A tryptophan on a helix of the acylphosphatase from Chitinophagaceae was the most distinctive residue of the site, lying between a run of acidic side chains and a neighbouring loop and strand. The binder was an antibody Fv. All structures and outcomes described here were computed, with each design judged at its modelled interface, and none was measured.

Target: MQKTVAITVRGKVQGVWFRRYTLEKAQQLLLTGTVRNTPDGDVAVVATGTEDQLADFIEWCWMGSPKSKVTSVTVEDKELQKFEGFEVVR

Starting design: VH: EVQLVESGPSLVKPSQTLSLTCSVTGDSITEGPWNWIRKFPGNKLEFMGYINYFGNTNYKPSLKSRISITRDTSKNQYFLQLNSVTAEDTATYYCARLSLSGLGGPSIKDYWGQGTSVTVSS VL: DIQMTQTTSSLSASLGDGITISCRASQDVGKSLNWYQQKPDGTVKLLIYYANLLYSGVPSRFSGSGSGTDYSLTISNLEQEDIATYFCQQSKELPFTFGGGTKLEIK

Modelled complex:
């Protein structure tokens, strides 16, 4: 059973290749959705997958990219949304 | 099957550095964040910080000037150093792997050591 | 830092009773709320994560509820092994923070 979540990652998370690592991890976990930088300096993800896939992904978000320093990860349940793949967006 | 064991001195004098070791078996220290948490008299728990899979650290801000968390991946151990201790640092110290996923599934890992009691006293 | 408050420091109850332990956060922590049990011997175990999900191996008589800033742990059909101190913990942001604990005694 698939579900959709919105994830906000805060900390030193822009300018550290976070979105590239996010794309790679999401593809490994067979997630669909999007990742973008926000004007406030955060990274925002909308992801669709199984609960197990999303759980693994959220734990990864706390680790982040090698040069990141994650201080907060918030998760919000969303109505199911379908995406064709996983994309980095602006 | 994962076990975490704290070791180190039970008594430290004020102004000295508290040094503790966490020995981990059943999982690799390179696979996620490993935490130090302490419990004060009166049952207050305090997250102190963690070292992540890349070797990067995140500390509680109020401790940042005194704390260092490091690791030795060849021994599968990680360490706490807390400088300039006072009686207020008297606590039981735990090493731990905390669940961060927020959702279900086999990736949920939450492991705690038994704790080691440390008294800071003259 | 997000402050976590458990206003009840101790409870007494009889075997077979149900009890509820409350936890309040100083700001919205959403589903990033966990419950821990610490037995008298010092052993710490996760009971509930994501506010209401049962950790593996935890009996179904434990349940969690709540959202936003107000959360509860309910233990039904109390057993002797439930003698422990119970802590809530937020995992929304660093530093992670814990409630002051609620000690459960069986009379």
């Amino acid at each position: 059973m698939q579900k959709t979540v919105a994830i906000t990652v805060r900390g030193k998370v822009q300018g550290v290749w976070f979105r590239r690592y996010t794309l790679e991890k999401a593809q490994q976990l067979l997630l669909t959705g999007t990742v973008r930088n926000t004007p406030d300096g955060d990274v925002a993800v909308v992801a669709t997958g199984t609960e197990d896939q999303l759980a693994d992904f959220i734990e990864w978000c706390w680790m982040g990219s090698p040069k990141s320093k994650v201080t907060s990860v918030t998760v919000e349940d969303k109505e199911l949304q379908k995406f064709e793949g996983f994309e980095v967006v602006r | 099957e994962v076990q975490l064991v704290e070791s180190g001195p039970s008594l430290v004098k004020p102004s000295q550095t508290l040094s503790l070791t966490c020995s981990v078996t059943g999982d690799s220290i390179t696979e996620g964040p490993w935490n130090w948490i302490r419990k004060f008299p009166g049952n207050k728990l305090e997250f102190m910080g963690y070292i992540n899979y890349f070797g990067n650290t995140n500390y509680k801000p109020s401790l940042k000037s005194r704390i260092s968390i490091t690791r030795d991946t060849s021994k599968n151990q990680y360490f706490l150093q807390l400088n300039s201790v006072t009686a207020e640092d008297t606590a039981t110290y735990y090493c731990a792997r905390l669940s961060l996923s927020g959702l279900g599934g086999p990736s949920i890992k939450d492991y705690w050591g038994q704790g080691t009691s440390v008294t800071v006293s003259s | 830092d997000i402050q976590m408050t458990q206003t009840t420091s101790s409870l007494s109850a009889s075997l077979g009773d149900g009890i509820t332990i409350s936890c309040r956060a100083s700001q919205d922590v959403g589903k990033s709320l966990n419950w821990y049990q610490q037995k008298p011997d010092g052993t710490v175990k996760l009971l509930i994560y994501y506010a209401n999900l049962l950790y593996s191996g935890v009996p179904s008589r434990f349940s969690g509820s709540g959202s936003g800033t107000d959360y509860s742990l309910t233990i039904s059909n109390l057993e002797q092994e439930d003698i422990a101190t119970y802590f809530c913990q937020q995992s929304k942001e660093l530093p992670f923070t814990f409630g002051g604990g609620t000690k459960l005694e069986i009379k």

Numbering runs sequentially along each chain. Binder residues are marked VH or VL, and unmarked residues belong to the target. Initially, VH Leu100, VL Leu94 and VL Phe96 surrounded Trp62, CDR-H2 met Met63 and the following loop, and CDR-L3 followed the strand from Thr71 to Thr74. Each round was compared with the reference, the best design up to that point.

The first round combined VH Y50F and VH G105M, and it ranked worse. In CDR-H2, the phenylalanine lacked the tyrosine's hydroxyl and its faint contact with Trp62 and Val70. In CDR-H3, the methionine lay against Asp52 and Ala55, but VH Pro106 left Asp52, suggesting that one contact had merely displaced another.

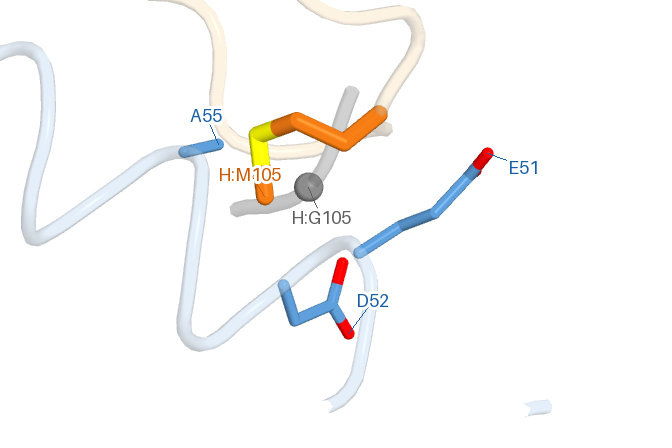
VH G105M near Glu51, Asp52 and Ala55, with the old side chain gray, the new one orange and target residues blue. Each close-up shows one of several predicted models, with close polar atoms joined by dashes; the description keeps to bonds found in a majority of the models.

VH Y50V with VH G104M also came out behind in the prediction. The valine did not reach Trp62, and the methionine exchanged the glycine's marginal contacts along the helix for equally tenuous ones with Lys3, Val5, Glu51 and Asp77. Meanwhile, VH Ser101 lost its packing with Ala55, as did VL Leu94 with Thr71.

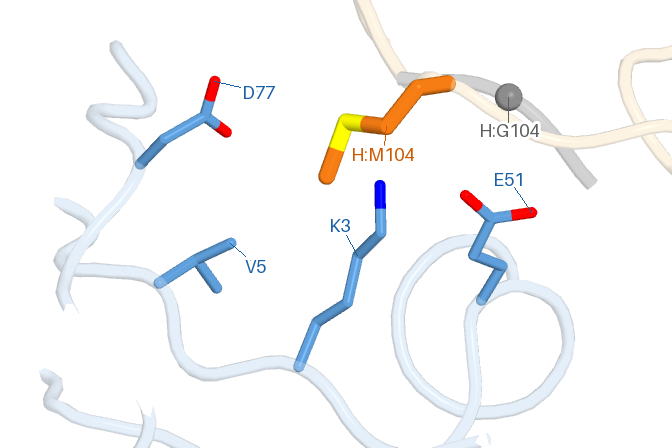
VH G104M near Lys3, Val5, Glu51 and Asp77, with the old binder laid onto the new pose.

Pairing VH S107L with VL F96W gave a design predicted to bind worse. The leucine still touched Asp56 but could not replace the serine's hydrogen bond to it. The larger ring in CDR-L3 rested on Trp62 much as before, while VH Tyr50 gained Met63 and VL Tyr50 lost its hydrogen bond to Asp77.

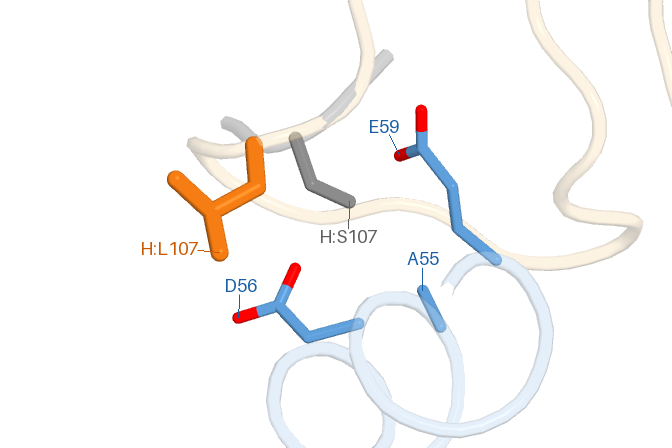
VH S107L with Ala55, Asp56 and Glu59.

Round four introduced VH F54V and VH S107Y and ranked worse. The phenylalanine had covered Ser65 and Pro66, whereas the shorter valine only grazed Pro66. The tyrosine scarcely reached Asp56 and made no hydrogen bond to it. A new bond from VH Tyr53 to the Gly64 backbone apparently did not compensate.

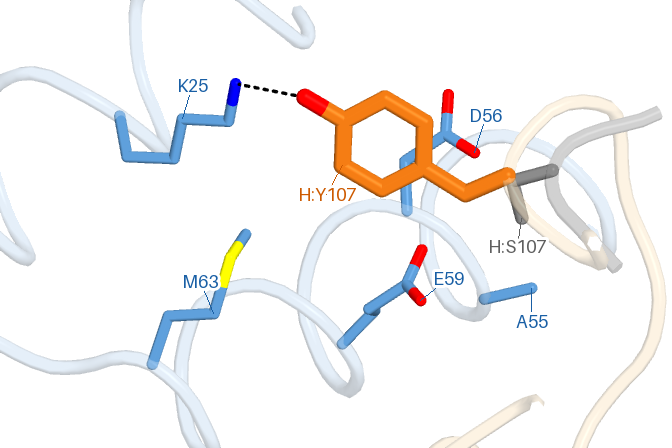
VH S107Y with Lys25, Ala55, Asp56, Glu59 and Met63.

VL F96G, made alone, was predicted to bind far worse. Removing the ring ended this position's contact with Trp62, and VL Leu94 lost the tryptophan too. More distant contacts with Ala55 and Asp77 also disappeared. The phenylalanine therefore seemed both to cover the indole and to support the interface around it.

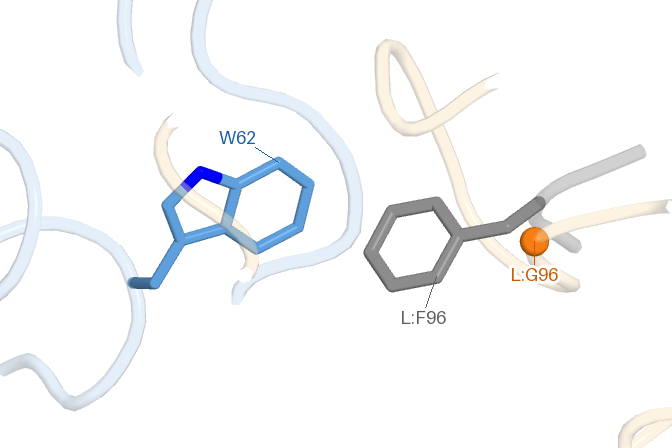
VL F96G beside Trp62.

The combination of VH G32S, VH L100G and VH G104Y ranked worse. VH Leu100 had lain against Trp62 and bonded to it through its backbone, and the glycine did neither. Neither the serine in CDR-H1 nor the tyrosine found a lasting partner. The pose shifted, and CDR-H3 gave up interactions with Leu54, Ala55 and Asp56.

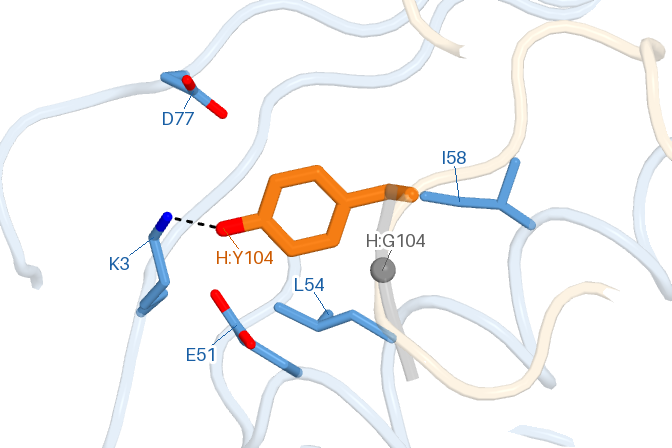
VH G104Y near Lys3, Glu51, Leu54, Ile58 and Asp77, with the old binder laid onto the new pose.

In round seven, VH N52A and VL K92Y came out ahead in the prediction, and the design became the reference. The alanine nestled against Met63, which the asparagine had only brushed, plausibly because a methyl group suited that nonpolar side chain. The tyrosine retained the lysine's contact with Thr74 and backbone bond to Ser72, though not the bond to Val73. VH Phe54 gained Tyr21, and VH Asn56 moved its hydrogen bond from the backbone of Pro66 to that of Met63. The bonds to Asp56 and Asp77 were lost, so neither was indispensable.

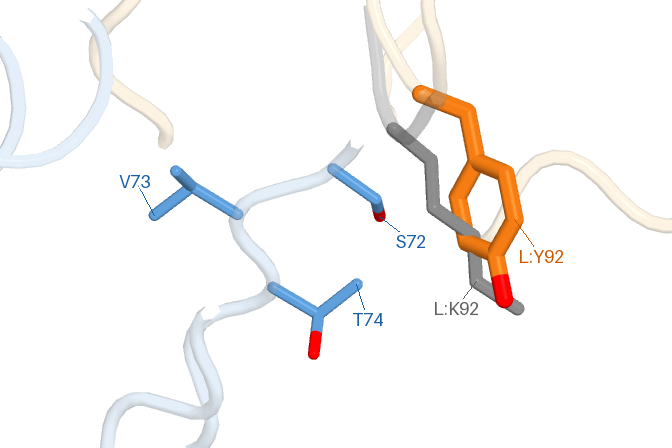
VL K92Y with Ser72, Val73 and Thr74.

VH G32W, VH L100F and VL L94E together ranked far worse. The complex could not be placed reliably, leaving no new contacts to interpret. Crowding near Met63 and Trp62 was one possible cause, and a charge replacing the leucine between Trp62 and Thr71 was another.

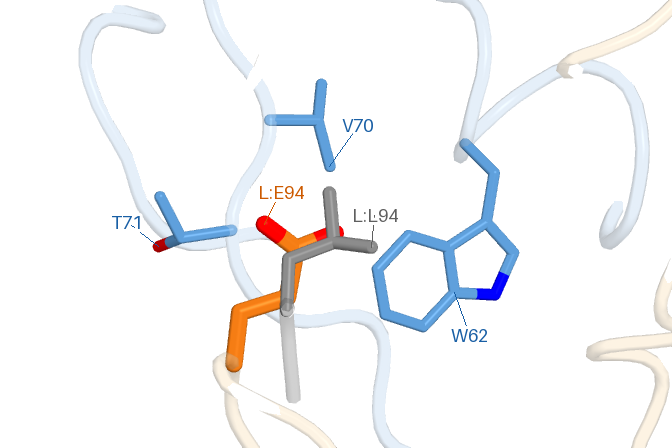
VL L94E with Trp62, Val70 and Thr71.

Round nine, with VH S101R, VH G105K and VL F96S, fell far behind in the prediction. The arginine traded the serine's contact with Ala55 for a backbone bond to Trp62, while VH Leu100 lost its own. The lysine touched Ala55, but neither positive charge formed a salt bridge with the acidic helix, and VH Pro106 again left Asp52. VL Ser96 did not engage Trp62, a loss that, given round five, could have explained much of the decline.

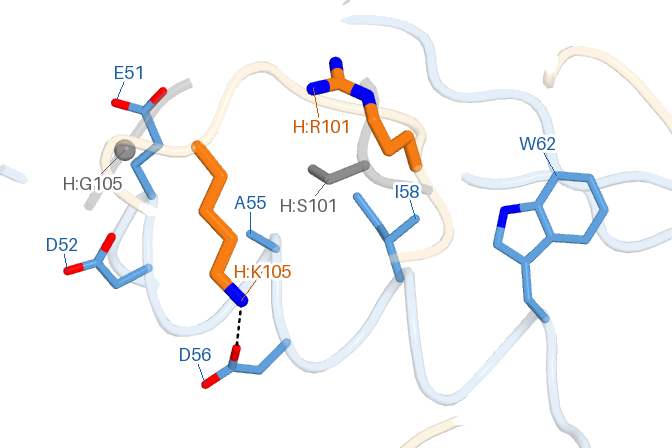
VH S101R and VH G105K with Glu51, Asp52, Ala55, Asp56, Ile58 and Trp62.

With VH P33V and VL L94A, predicted binding was far worse. The CDR-H1 proline had touched Glu59 and Met63, and the valine met Trp62 and Met63 instead. The alanine preserved the backbone pairing with Thr71 but no longer reached Trp62. This suggested a need for the leucine's longer side chain, although the loss of the rigid proline may also have contributed.

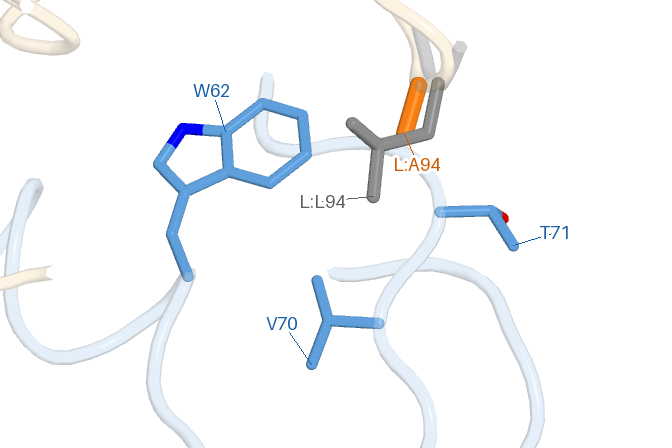
VL L94A with Trp62, Val70 and Thr71.

Round eleven brought in VH Y53E, VH L103V and VL E93I, which ranked better and were carried forward. The glutamate kept the tyrosine's contact with Met63 and added a hydrogen bond to Trp60, whose indole NH is a natural partner for a carboxylate. The compact valine touched Ala55 as well as Leu54 and Ile58. The isoleucine remained as peripheral as its predecessor. VH Ser107 gained Asp52, while contacts from VH Phe54 to Ser65 and VH Ser101 to Ala55 lapsed, as did the backbone bond of VH Leu100. No mutation could be credited individually.

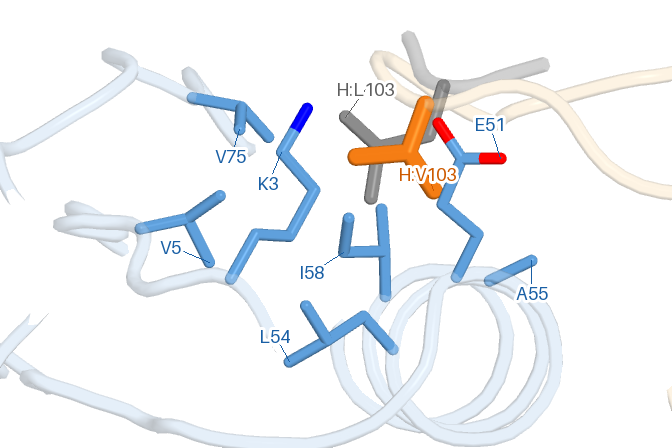
VH L103V with Lys3, Val5, Glu51, Leu54, Ala55, Ile58 and Val75.

A design carrying VH Y50Q, VH L100G and VL Y50R was predicted to bind far worse. In the new reference, VH Tyr50 hydrogen-bonded to the backbone of Trp62, and VL Tyr50 in CDR-L2 to that of Val75. Their replacements were polar but reproduced neither bond. The glycine made a backbone bond to Trp62 yet removed the leucine's nonpolar cover, and interactions with Asp52, Ala55 and Glu59 were lost.

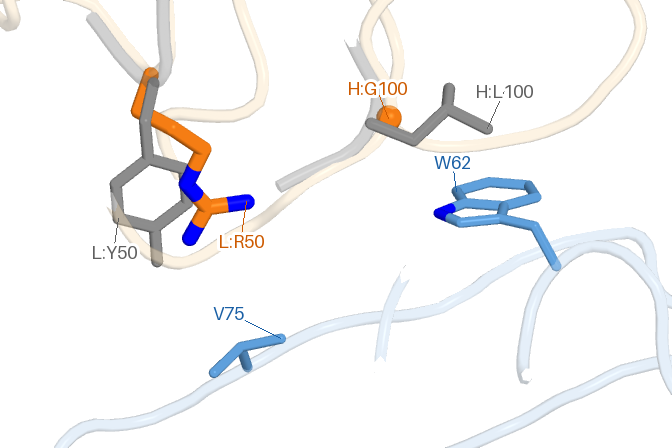
VH L100G and VL Y50R with Trp62 and Val75.

Next came VH G105E, VL Y50V and VL Y92F, which ranked worse. The glutamate reached Ala55 but brought its charge close to Asp52, a likely repulsion, and VH Ser107 lost its packing there. The valine could not maintain the bond to Val75. The phenylalanine kept the tyrosine's interactions with Ser72 and Thr74, making it the least likely cause.

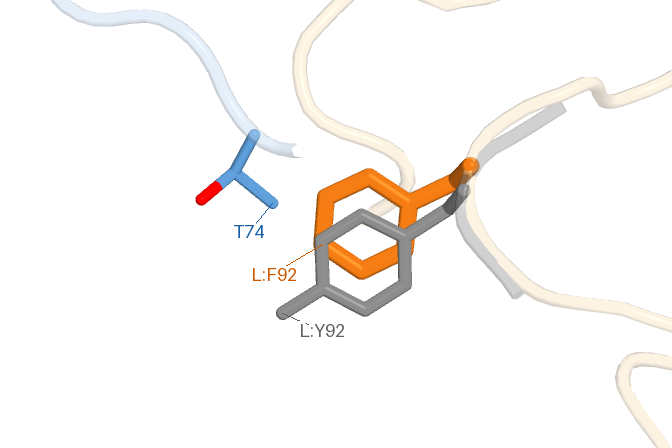
VL Y92F beside Thr74.

The single mutation VH E31S came out ahead in the prediction and gave a new reference. The CDR-H1 glutamate had made no persistent contact, and the serine only skimmed Glu59 and Met63, so contacts did not explain the gain. Removing a negative charge near an acidic helix may have helped.

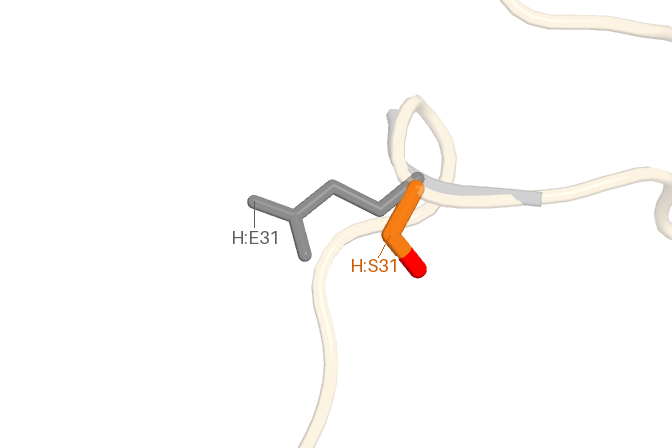
VH E31S, with no target residue close enough to be drawn.

VH E53F with VH F54I ranked far worse. The new phenylalanine lay against Trp60 and Met63 but could not make the glutamate's hydrogen bond. The isoleucine kept Pro66 and lost Tyr21, while VH Asn56 withdrew from Pro66. As in round four, a branched side chain appeared to cover this loop less well than a ring.

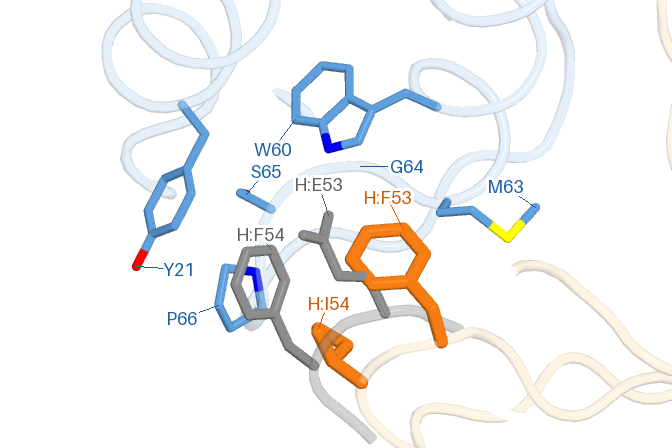
VH E53F and VH F54I with Tyr21, Trp60, Met63, Gly64, Ser65 and Pro66.

The best design was thus that of round fourteen, carrying VH E31S, N52A, Y53E and L103V together with VL K92Y and E93I. It ranked far better than the start, and its interface was predicted with confidence.

Final design: VH: EVQLVESGPSLVKPSQTLSLTCSVTGDSITSGPWNWIRKFPGNKLEFMGYIAEFGNTNYKPSLKSRISITRDTSKNQYFLQLNSVTAEDTATYYCARLSLSGVGGPSIKDYWGQGTSVTVSS VL: DIQMTQTTSSLSASLGDGITISCRASQDVGKSLNWYQQKPDGTVKLLIYYANLLYSGVPSRFSGSGSGTDYSLTISNLEQEDIATYFCQQSYILPFTFGGGTKLEIK

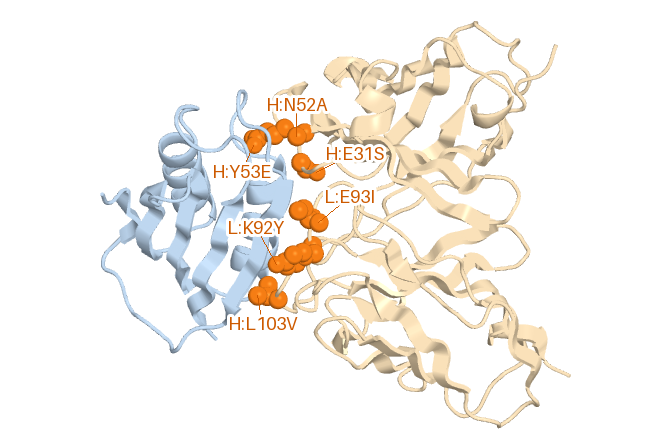
The whole final complex, with the target pale blue, the binder pale orange and side chains that differ from the start as orange spheres.

Overall, the predictions favored a nonpolar enclosure for Trp62, formed by VL Phe96, VL Leu94 and VH Leu100, with VH Tyr50 bonding to its backbone. Only the phenylalanine was tested alone. Around Met63, they favored the compact VH Pro33 and VH Ala52, a hydrogen-bond acceptor at VH 53 for Trp60, and a ring at VH 54 for Tyr21 and Pro66. A small aliphatic residue at VH 103 suited Leu54, Ala55 and Ile58, while CDR-L3 held the strand through backbone bonds, with an aromatic at VL 92 over Thr74. Along the acidic helix, the best model had a salt bridge from VH Arg97 to Glu59, an uncharged residue at VH 31 and serine at VH 107. The changes to avoid, mostly inferred from combined mutations, were shrinking the side chains around Trp62, replacing either Tyr50, enlarging the glycines at VH 104 and 105, and placing a carboxylate beside Asp52.